Researcher: The target is a bacterial DUF4406 domain-containing protein.

Target sequence: MTVYIAGPMSDLPDSNYPAFNAVAKKLRAQGIDVRNPAENDAGSTGGTWEHYMRLGLRQLLECDEIMLLPGWRNSRGARIEHHIACELRMTVTEWSA

Starting nanobody, numbered sequentially along the chain: EVQLVESGGGLVQTGGSLRLSCTASGSISSFNHTGWYRQVPGTQYELVAGINKIGRTKYEDSVKGRFTISRDNAKNTLYLQMNSLKPEDTGMYYCAGLYLATIETSWGQGTQVTVSS

The predicted pose of the binder on its target:
Amino acid sequence: MTVYIAGPMSDLPDSNYPAFNAVAKKLRAQGIDVRNPAENDAGSTGGTWEHYMRLGLRQLLECDEIMLLPGWRNSRGARIEHHIACELRMTVTEWSA
Amino acid sequence: EVQLVESGGGLVQTGGSLRLSCTASGSISSFNHTGWYRQVPGTQYELVAGINKIGRTKYEDSVKGRFTISRDNAKNTLYLQMNSLKPEDTGMYYCAGLYLATIETSWGQGTQVTVSS
């Protein structure tokens, strides 16, 4: 079972990486495989929104489930990922930490 | 809180079969994931077999082809059919259910499986 984490990143402090990483850590402690888009930009600079969106979508397609962080409705990328997950009949969970 | 109760463990000879059952006090379909874990003394728990809400299954490599996980939502019961049992399958077997919304796992108390040579 593999979970994709989706949520707002741009326009937040530290690109909201602490929130993504905290959820990823908690899921992995339960033995769950996680695809965390906050881990995608290691060593990468100057990438466009479309570049990172393509990376995230590739990871989403590997997952059985999507976990939505608070504020996801205000993120264009997270709304796209949510829509695709719904169309693929993936399990959708909203994180309420 | 949904409670999980395992049954079906026991002593069996190598090559034998056992069927473990795990009955939930509430709706077993409320879990995002359910599965069977085992603990060999002195080791960590390891996932033996899992099944998610949509029926996708996952097996530890050493049990593939020998063990089958299934779920009966009408009976609120998770099953593990264990065939071609080996001494290394000996251990305490636990049923577990995971709620993703809280990232919390509910555990049963375990049932002992002992496979004699």
């Amino acid at each position: 079972m593999t979970v994709y984490i989706a949520g707002p990143m741009s326009d937040l402090p530290d690109s909201n990486y602490p929130a993504f990483n905290a959820v990823a850590k908690k899921l992995r402690a339960q033995g769950i495989d996680v695809r965390n888009p906050a881990e995608n930009d290691a060593g990468s600079t100057g990438g466009t929104w479309e570049h990172y969106m393509r990376l995230g979508l590739r990871q989403l397609l590997e997952c059985d489930e999507i976990m939505l962080l608070p504020g996801w409705r205000n993120s264009r990328g997270a709304r796209i990922e949510h829509h695709i997950a719904c169309e693929l009949r993936m399990t959708v969970t909203e994180w309420s930490a | 809180e949904v409670q999980l109760v395992e049954s079906g463990g026991g002593l069996v000879q190598t090559g034998g079969s056992l069927r473990l059952s795990c009955t939930a006090s509430g709706s077993i379909s409320s879990f995002n994931h359910t599965g069977w874990y085992r603990q060999v003394p002195g080791t960590q728990y390891e996932l033996v077999a899992g099944i998610n809400k949509i029926g996708r299954t996952k097996y530890e490599d050493s049990v593939k082809g020998r063990f089958t996980i299934s779920r009966d939502n009408a009976k609120n019961t998770l099953y593990l059919q264990m065939n071609s049992l080996k001494p290394e399958d000996t251990g305490m077997y636990y049923c577990a259910g995971l709620y993703l919304a809280t990232i919390e796992t509910s555990w049963g108390q375990g049932t002992q499986v002992t496979v004699s040579s």

Modeller: All structures and outcomes here are a model's predictions, and none is verified by measurement.

Researcher: Round one is N32→H + T105→F, in the binder's CDR1 and CDR3. What do those residues touch, and what happens?

Modeller: The start has no reliable pose, so neither has known contacts. The variant comes out behind in the prediction and is just as hard to place, leaving the cause unclear.

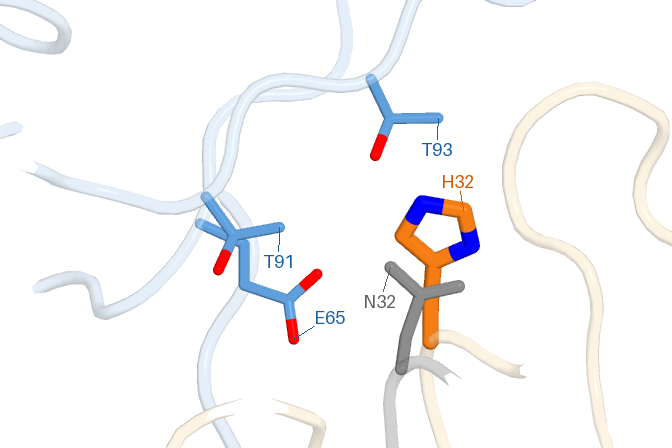
N32→H near target E65, T91 and T93, with old side chains gray, new ones orange and target residues blue. These views use one predicted model apiece and draw its polar contacts as dashes; some don't hold up in repeat predictions, and the text doesn't count them.

Researcher: What about L98→I + L100→Q, at CDR3 leucines with no assigned contacts?

Modeller: Predicted affinity falls. Glutamine makes the loop more polar, but without a dependable pose I cannot tie that to the result.

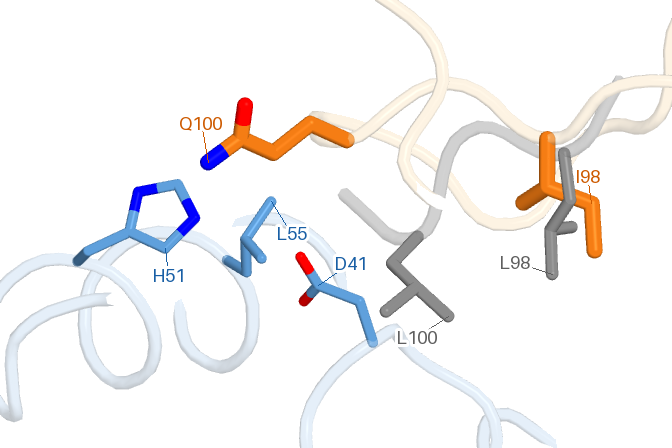
L98→I + L100→Q near target D41, H51 and L55, with the old binder laid onto the new pose.

Researcher: And I54→L + Y99→R, in CDR2 and CDR3, also without known contacts?

Modeller: This pair is expected to enhance affinity and becomes the running best. A pose emerges in which binder L54 grazes target D64, R89 and T91, while binder R99 makes no lasting contact. That is too little to explain the gain.

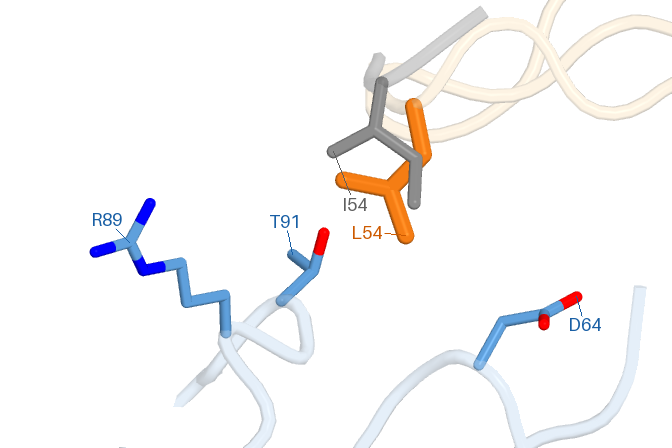
I54→L beside target D64, R89 and T91.

Researcher: Next is G50→M + L54→F in CDR2. Binder G50 just brushes target M1, and L54 has those light contacts.

Modeller: The swaps are predicted to be tolerated, leaving the running best unchanged. Binder M50 rests against target M1 and I32, and binder F54 against target T91. Binder L47 and K58 also reach target G31. There seems to be room for these larger side chains, but no net reward.

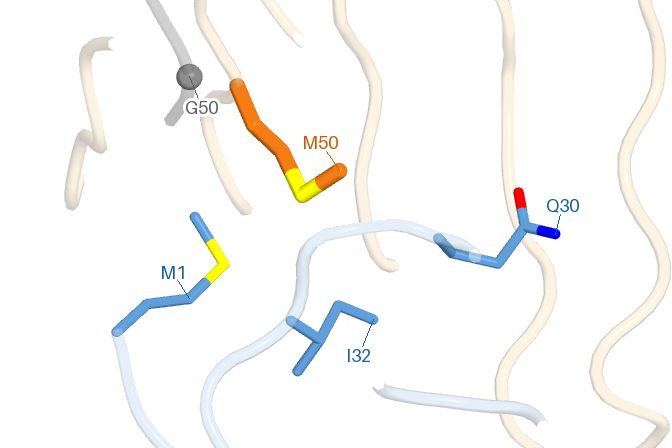
G50→M with target M1, Q30 and I32.

Researcher: How about A101→S + T102→V in CDR3? Binder A101 hydrogen-bonds through its backbone to target S96, and binder T102 skims target W95 and S96.

Modeller: Predicted affinity holds level, so neither is kept. The pose shifts: binder S101 only grazes target T93 and W95, and binder V102 has no steady partner. Binder H33 loses target I32 and E65, while binder N32 gains a hydrogen bond to target T93 and binder K58 a salt bridge to target D64. These changes may cancel.

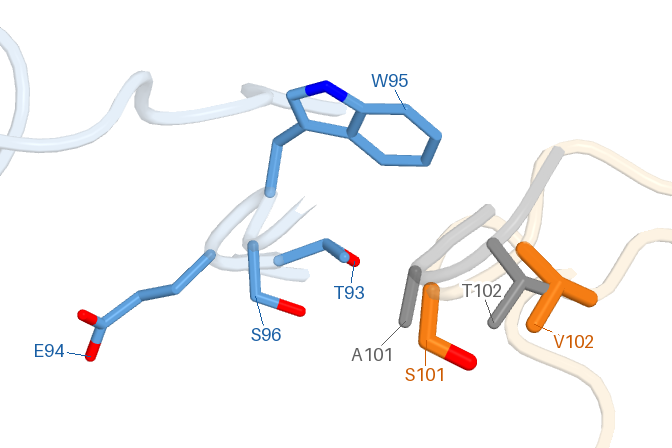
A101→S + T102→V along target T93, E94, W95 and S96.

Researcher: Then G50→Y + A101→V, where the binder brushes target M1 and bonds to target S96?

Modeller: That is expected to reduce affinity, and the pose becomes uncertain. Either the bulky ring or the branched valine might crowd the interface.

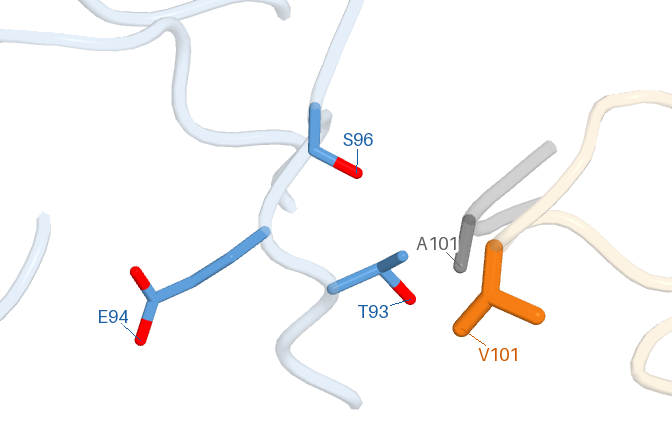
A101→V near target T93, E94 and S96.

Researcher: What of R56→Y + L98→M? Binder R56, in CDR2, forms a salt bridge with target D64, and binder L98 lies against target Q30 and I32.

Modeller: The variant is less likely to bind, by the model, and has no trustworthy pose. Tyrosine cannot supply the charge that pairs with aspartate, a plausible cost, though the methionine may contribute.

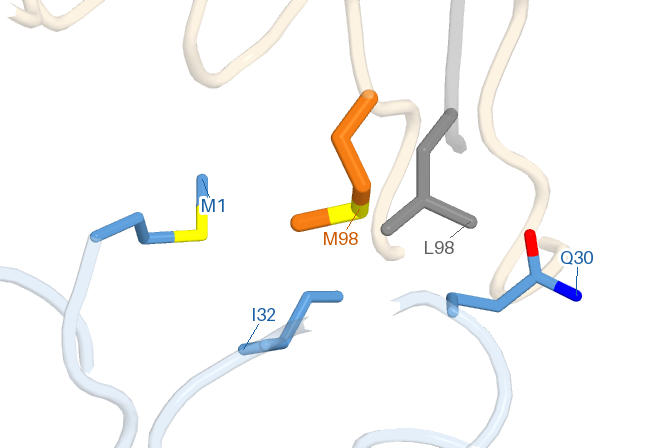
L98→M near target M1, Q30 and I32.

Researcher: Now L100→F + A101→G. Binder L100 sits against target M67 and T93, next to the bonds from binder A101 to target S96.

Modeller: Predicted affinity falls sharply, and no clear pose remains. The ring may fit poorly where leucine sits, and glycine may loosen the loop.

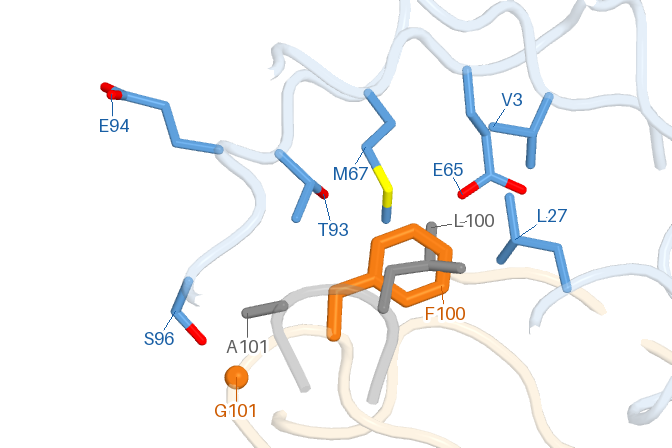
L100→F + A101→G laid onto the earlier pose, near target V3, M67, T93 and S96.

Researcher: And N32→Y + H33→D + L100→Q? Binder N32 grazes target E65, T91 and T93. Its CDR1 neighbour H33 contacts target M1 and I32 and hydrogen-bonds to target E65. Binder L100 still meets target M67 and T93.

Modeller: Together they are predicted to be severely damaging. The model cannot place the binder, but aspartate would plausibly repel target E65, and glutamine would weaken hydrophobic packing.

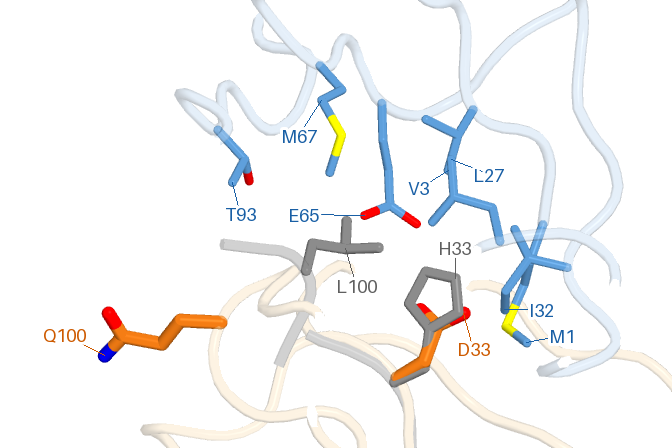
H33→D + L100→Q laid onto the earlier pose, near target M1, I32, E65 and M67.

Researcher: What about L54→N + A101→T + T105→Y? Binder L54 skims target D64, R89 and T91, binder A101 bonds to target S96, and binder T105 hydrogen-bonds to target Q30.

Modeller: This comes out ahead in the prediction and is the new running best. Binder Y105 leans on target Q30, while binder N54 and T101 make only light contact. Binder N32 gains a hydrogen bond to target T93, and binder L98 and L100 reach target M1 and E65, although other contacts go. The benefit may come from this resettling.

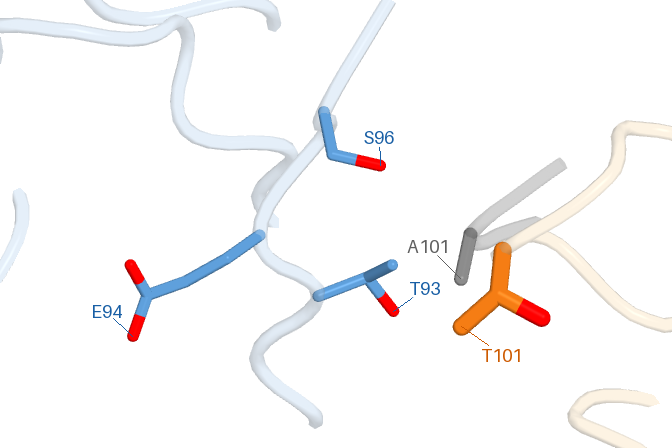
A101→T beside target T93, E94 and S96.

Researcher: Next, N52→R + K53→N + Y105→F. In CDR2, binder N52 brushes target M1 and D64, and binder K53 brushes target T91. Binder Y105 rests on target Q30.

Modeller: The variant is far less likely to bind, by the model, and its pose is unresolved. Arginine may be too large at 52, but the swaps cannot be separated.

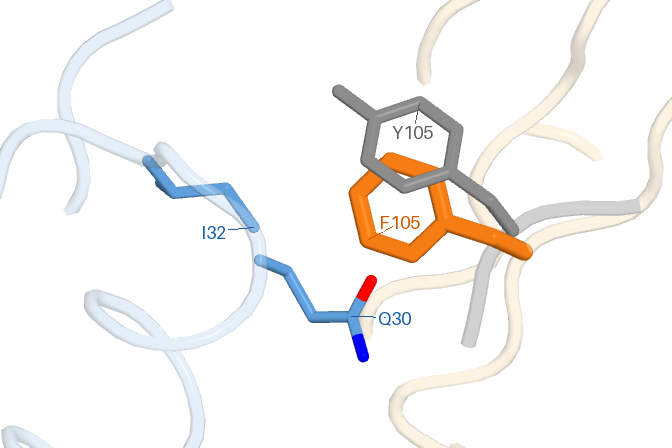
Y105→F laid onto the earlier pose, near target Q30 and I32.

Researcher: And R56→K + Y105→I, at the binder's salt bridge to target D64 and its contact with target Q30?

Modeller: These are expected to reduce affinity greatly, with no reliable pose. Lysine keeps the charge, so arginine's shape may matter, or isoleucine may suit the polar glutamine poorly.

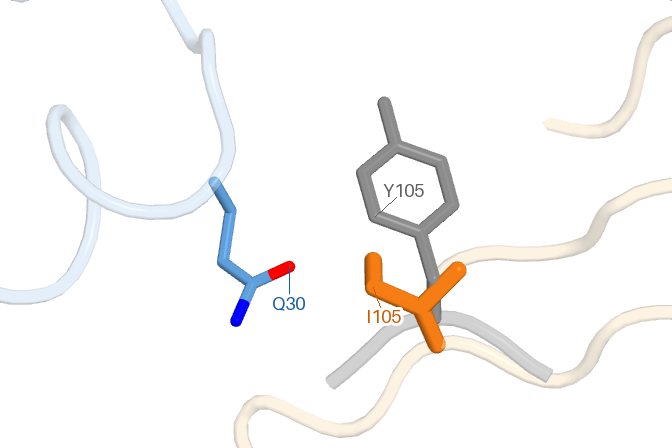
Y105→I laid onto the earlier pose, beside target Q30.

Researcher: How does L100→E + T101→K fare? Binder L100 now touches target V3, E65, M67 and T93, and binder T101 skims target T93 and W95.

Modeller: It comes out far behind in the prediction and cannot be placed. Glutamate would put a negative charge against hydrophobic residues and near target E65, a likely penalty whatever the lysine does.

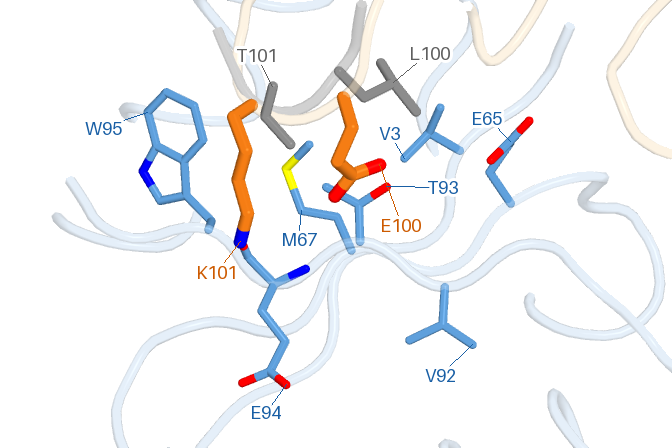
L100→E + T101→K laid onto the earlier pose, near target V3, E65, M67, T93 and W95.

Researcher: Then N52→L + T101→S? Binder N52 lightly meets target M1 and D64, and binder T101 has the same faint contacts.

Modeller: The pair is predicted to be advantageous and becomes the running best. Binder L52 settles against target M1 and D64, binder L100 also reaches target M1, and serine keeps threonine's light contacts. Better packing around the methionine may be the reason.

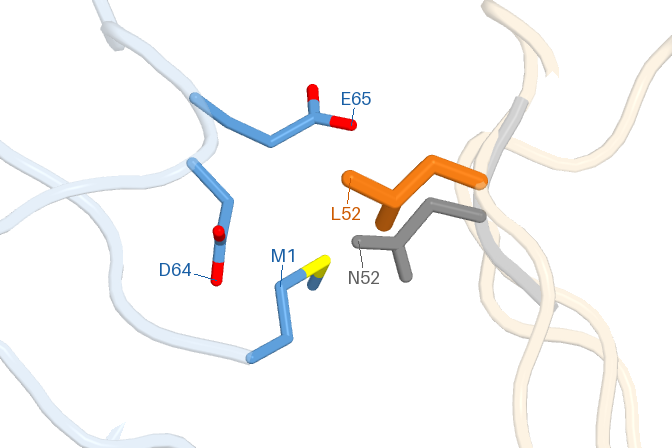
N52→L with target M1, D64 and E65.

Researcher: Now N54→L + I103→L + Y105→T. Binder N54 hydrogen-bonds to the backbone of target R89. Binder I103, in CDR3, nestles among target K26, L27, Q30, M67 and W95, and binder Y105 lies on target Q30.

Modeller: Predicted affinity drops steeply, and the pose is no longer dependable. Leucine cannot make asparagine's side-chain hydrogen bond, but the CDR3 swaps could matter as much.

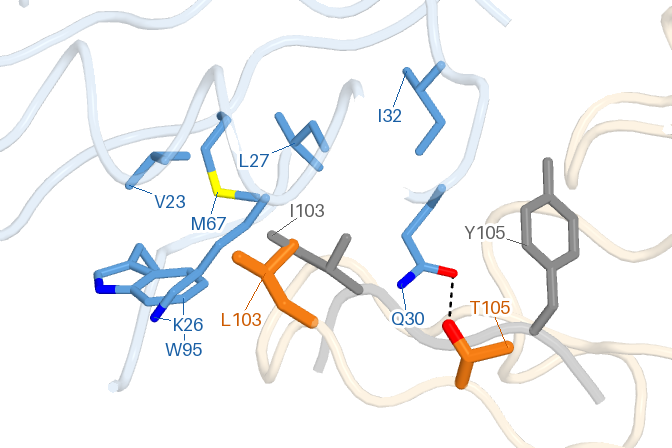
I103→L + Y105→T near target V23, K26, L27, Q30, M67 and W95.

Researcher: What about K53→D + Y105→H, where the binder rests on target T91 and Q30?

Modeller: This is predicted to be strongly damaging. Both new residues hydrogen-bond to those same partners, but binder D53 sits near the negative target E65. Binder N32 and N54 also lose their bonds to target T93 and R89. Repulsion and those losses probably outweigh the new bonds.

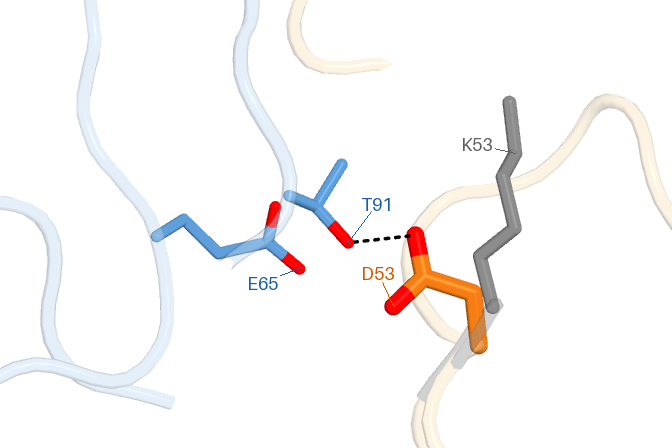
K53→D with target E65 and T91.

Researcher: And I103→L + Y105→T alone, from the binder's contacts around target L27, W95 and Q30?

Modeller: The variant comes out well behind in the prediction, with no clear pose. So this pair is costly here even with binder N54 retained, perhaps because it changes how CDR3 seats.

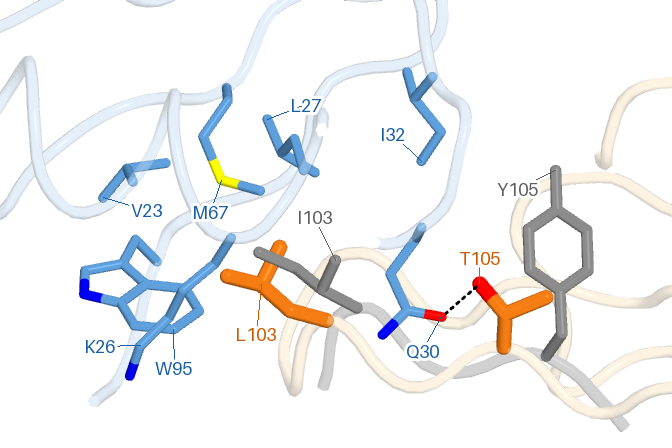
I103→L + Y105→T near target K26, L27, Q30, M67 and W95.

Researcher: Next is T34→V + L52→N. Binder T34, in CDR1, has no steady contact, and binder L52 presses on target M1 and D64.

Modeller: Predicted affinity falls. Binder V34 makes no steady contact either, and binder N52 only grazes leucine's partners. Lost packing is a plausible cause, though valine could act indirectly.

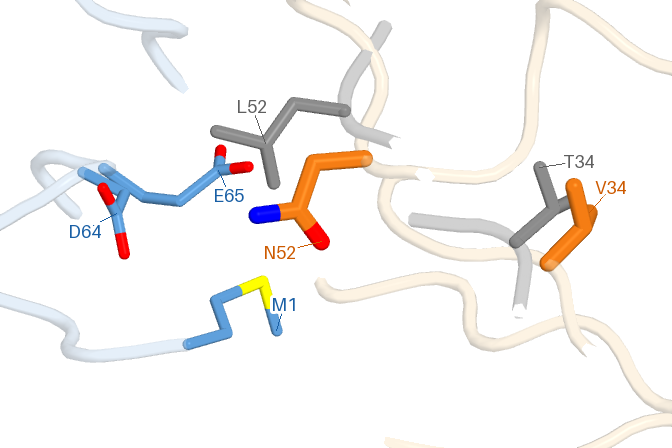
T34→V + L52→N, with target M1, D64 and E65.

Researcher: What about L52→N + N54→L + I103→L + Y105→T? Binder L52 contacts target M1 and D64, binder N54 bonds to target R89, binder I103 sits by target L27 and W95, and binder Y105 meets target Q30.

Modeller: This is expected to enhance affinity greatly and becomes the running best. Binder N52 touches target M1 and hydrogen-bonds to target D64, which binder L54 also contacts. Binder L103 now reaches target V23, binder T105 hydrogen-bonds to target Q30, and binder H33 bonds to target E65, while binder L98 loses contacts.

The same set without L52→N falls far behind in the prediction, so asparagine is decisive in this combination, though it is part of a losing pair in round eighteen. Its bond to target D64 may need the pose that the other swaps allow.

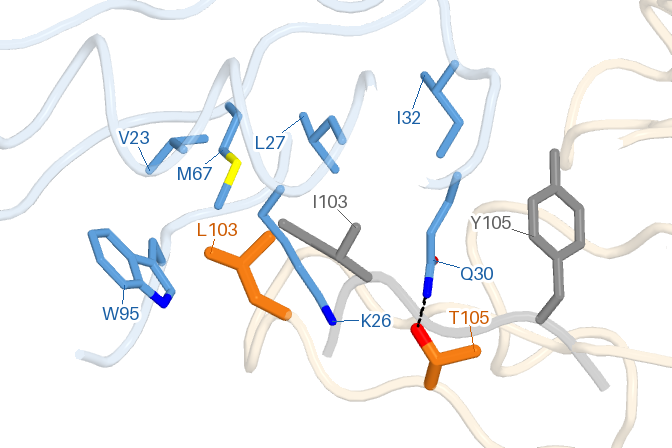
I103→L + Y105→T among target V23, K26, L27, Q30, M67 and W95.

Researcher: Which design is best overall?

Modeller: That one, with a confidently modelled interface and predicted affinity far above the start's. Its net swaps are I54→L + Y99→R + A101→S + I103→L.

Final sequence: EVQLVESGGGLVQTGGSLRLSCTASGSISSFNHTGWYRQVPGTQYELVAGINKLGRTKYEDSVKGRFTISRDNAKNTLYLQMNSLKPEDTGMYYCAGLRLSTLETSWGQGTQVTVSS

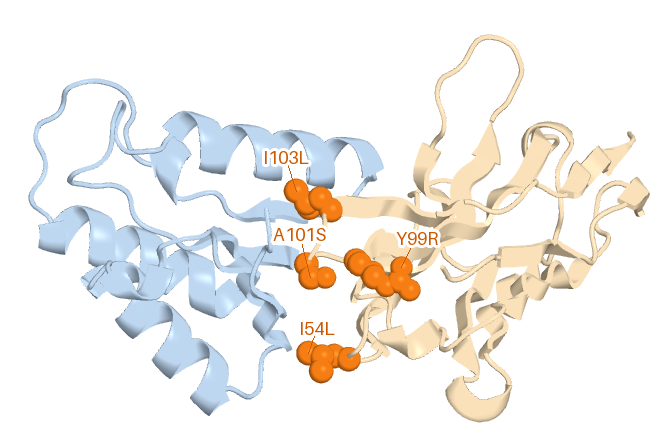
The final complex, with the target pale blue, the binder pale orange and side chains that differ from the start as orange spheres.

Researcher: What does this target want from a binder?

Modeller: The predictions favor aliphatic side chains at binder 100 and 103, here leucines, covering target V3, V23, L27, M67 and W95. A small residue at binder 101 suits the backbone pairing with target S96.

They also favor hydrogen-bond donors and positive charges facing the target's acids: binder H33 at target E65, binder N52 and R56 at target D64, and binder K58 at target D33. All of these also touch target M1. Binder T105 and framework Y37 hold target Q30, and binder N32 bonds to target T93.

The predictions discourage acids at binder 33, 53 and 100, near target E65, and replacing binder L100 or R56, although all that evidence comes from combined swaps. Binder positions 52, 54, 103 and 105 are best judged together, since the same swaps can come out ahead or behind depending on what accompanies them.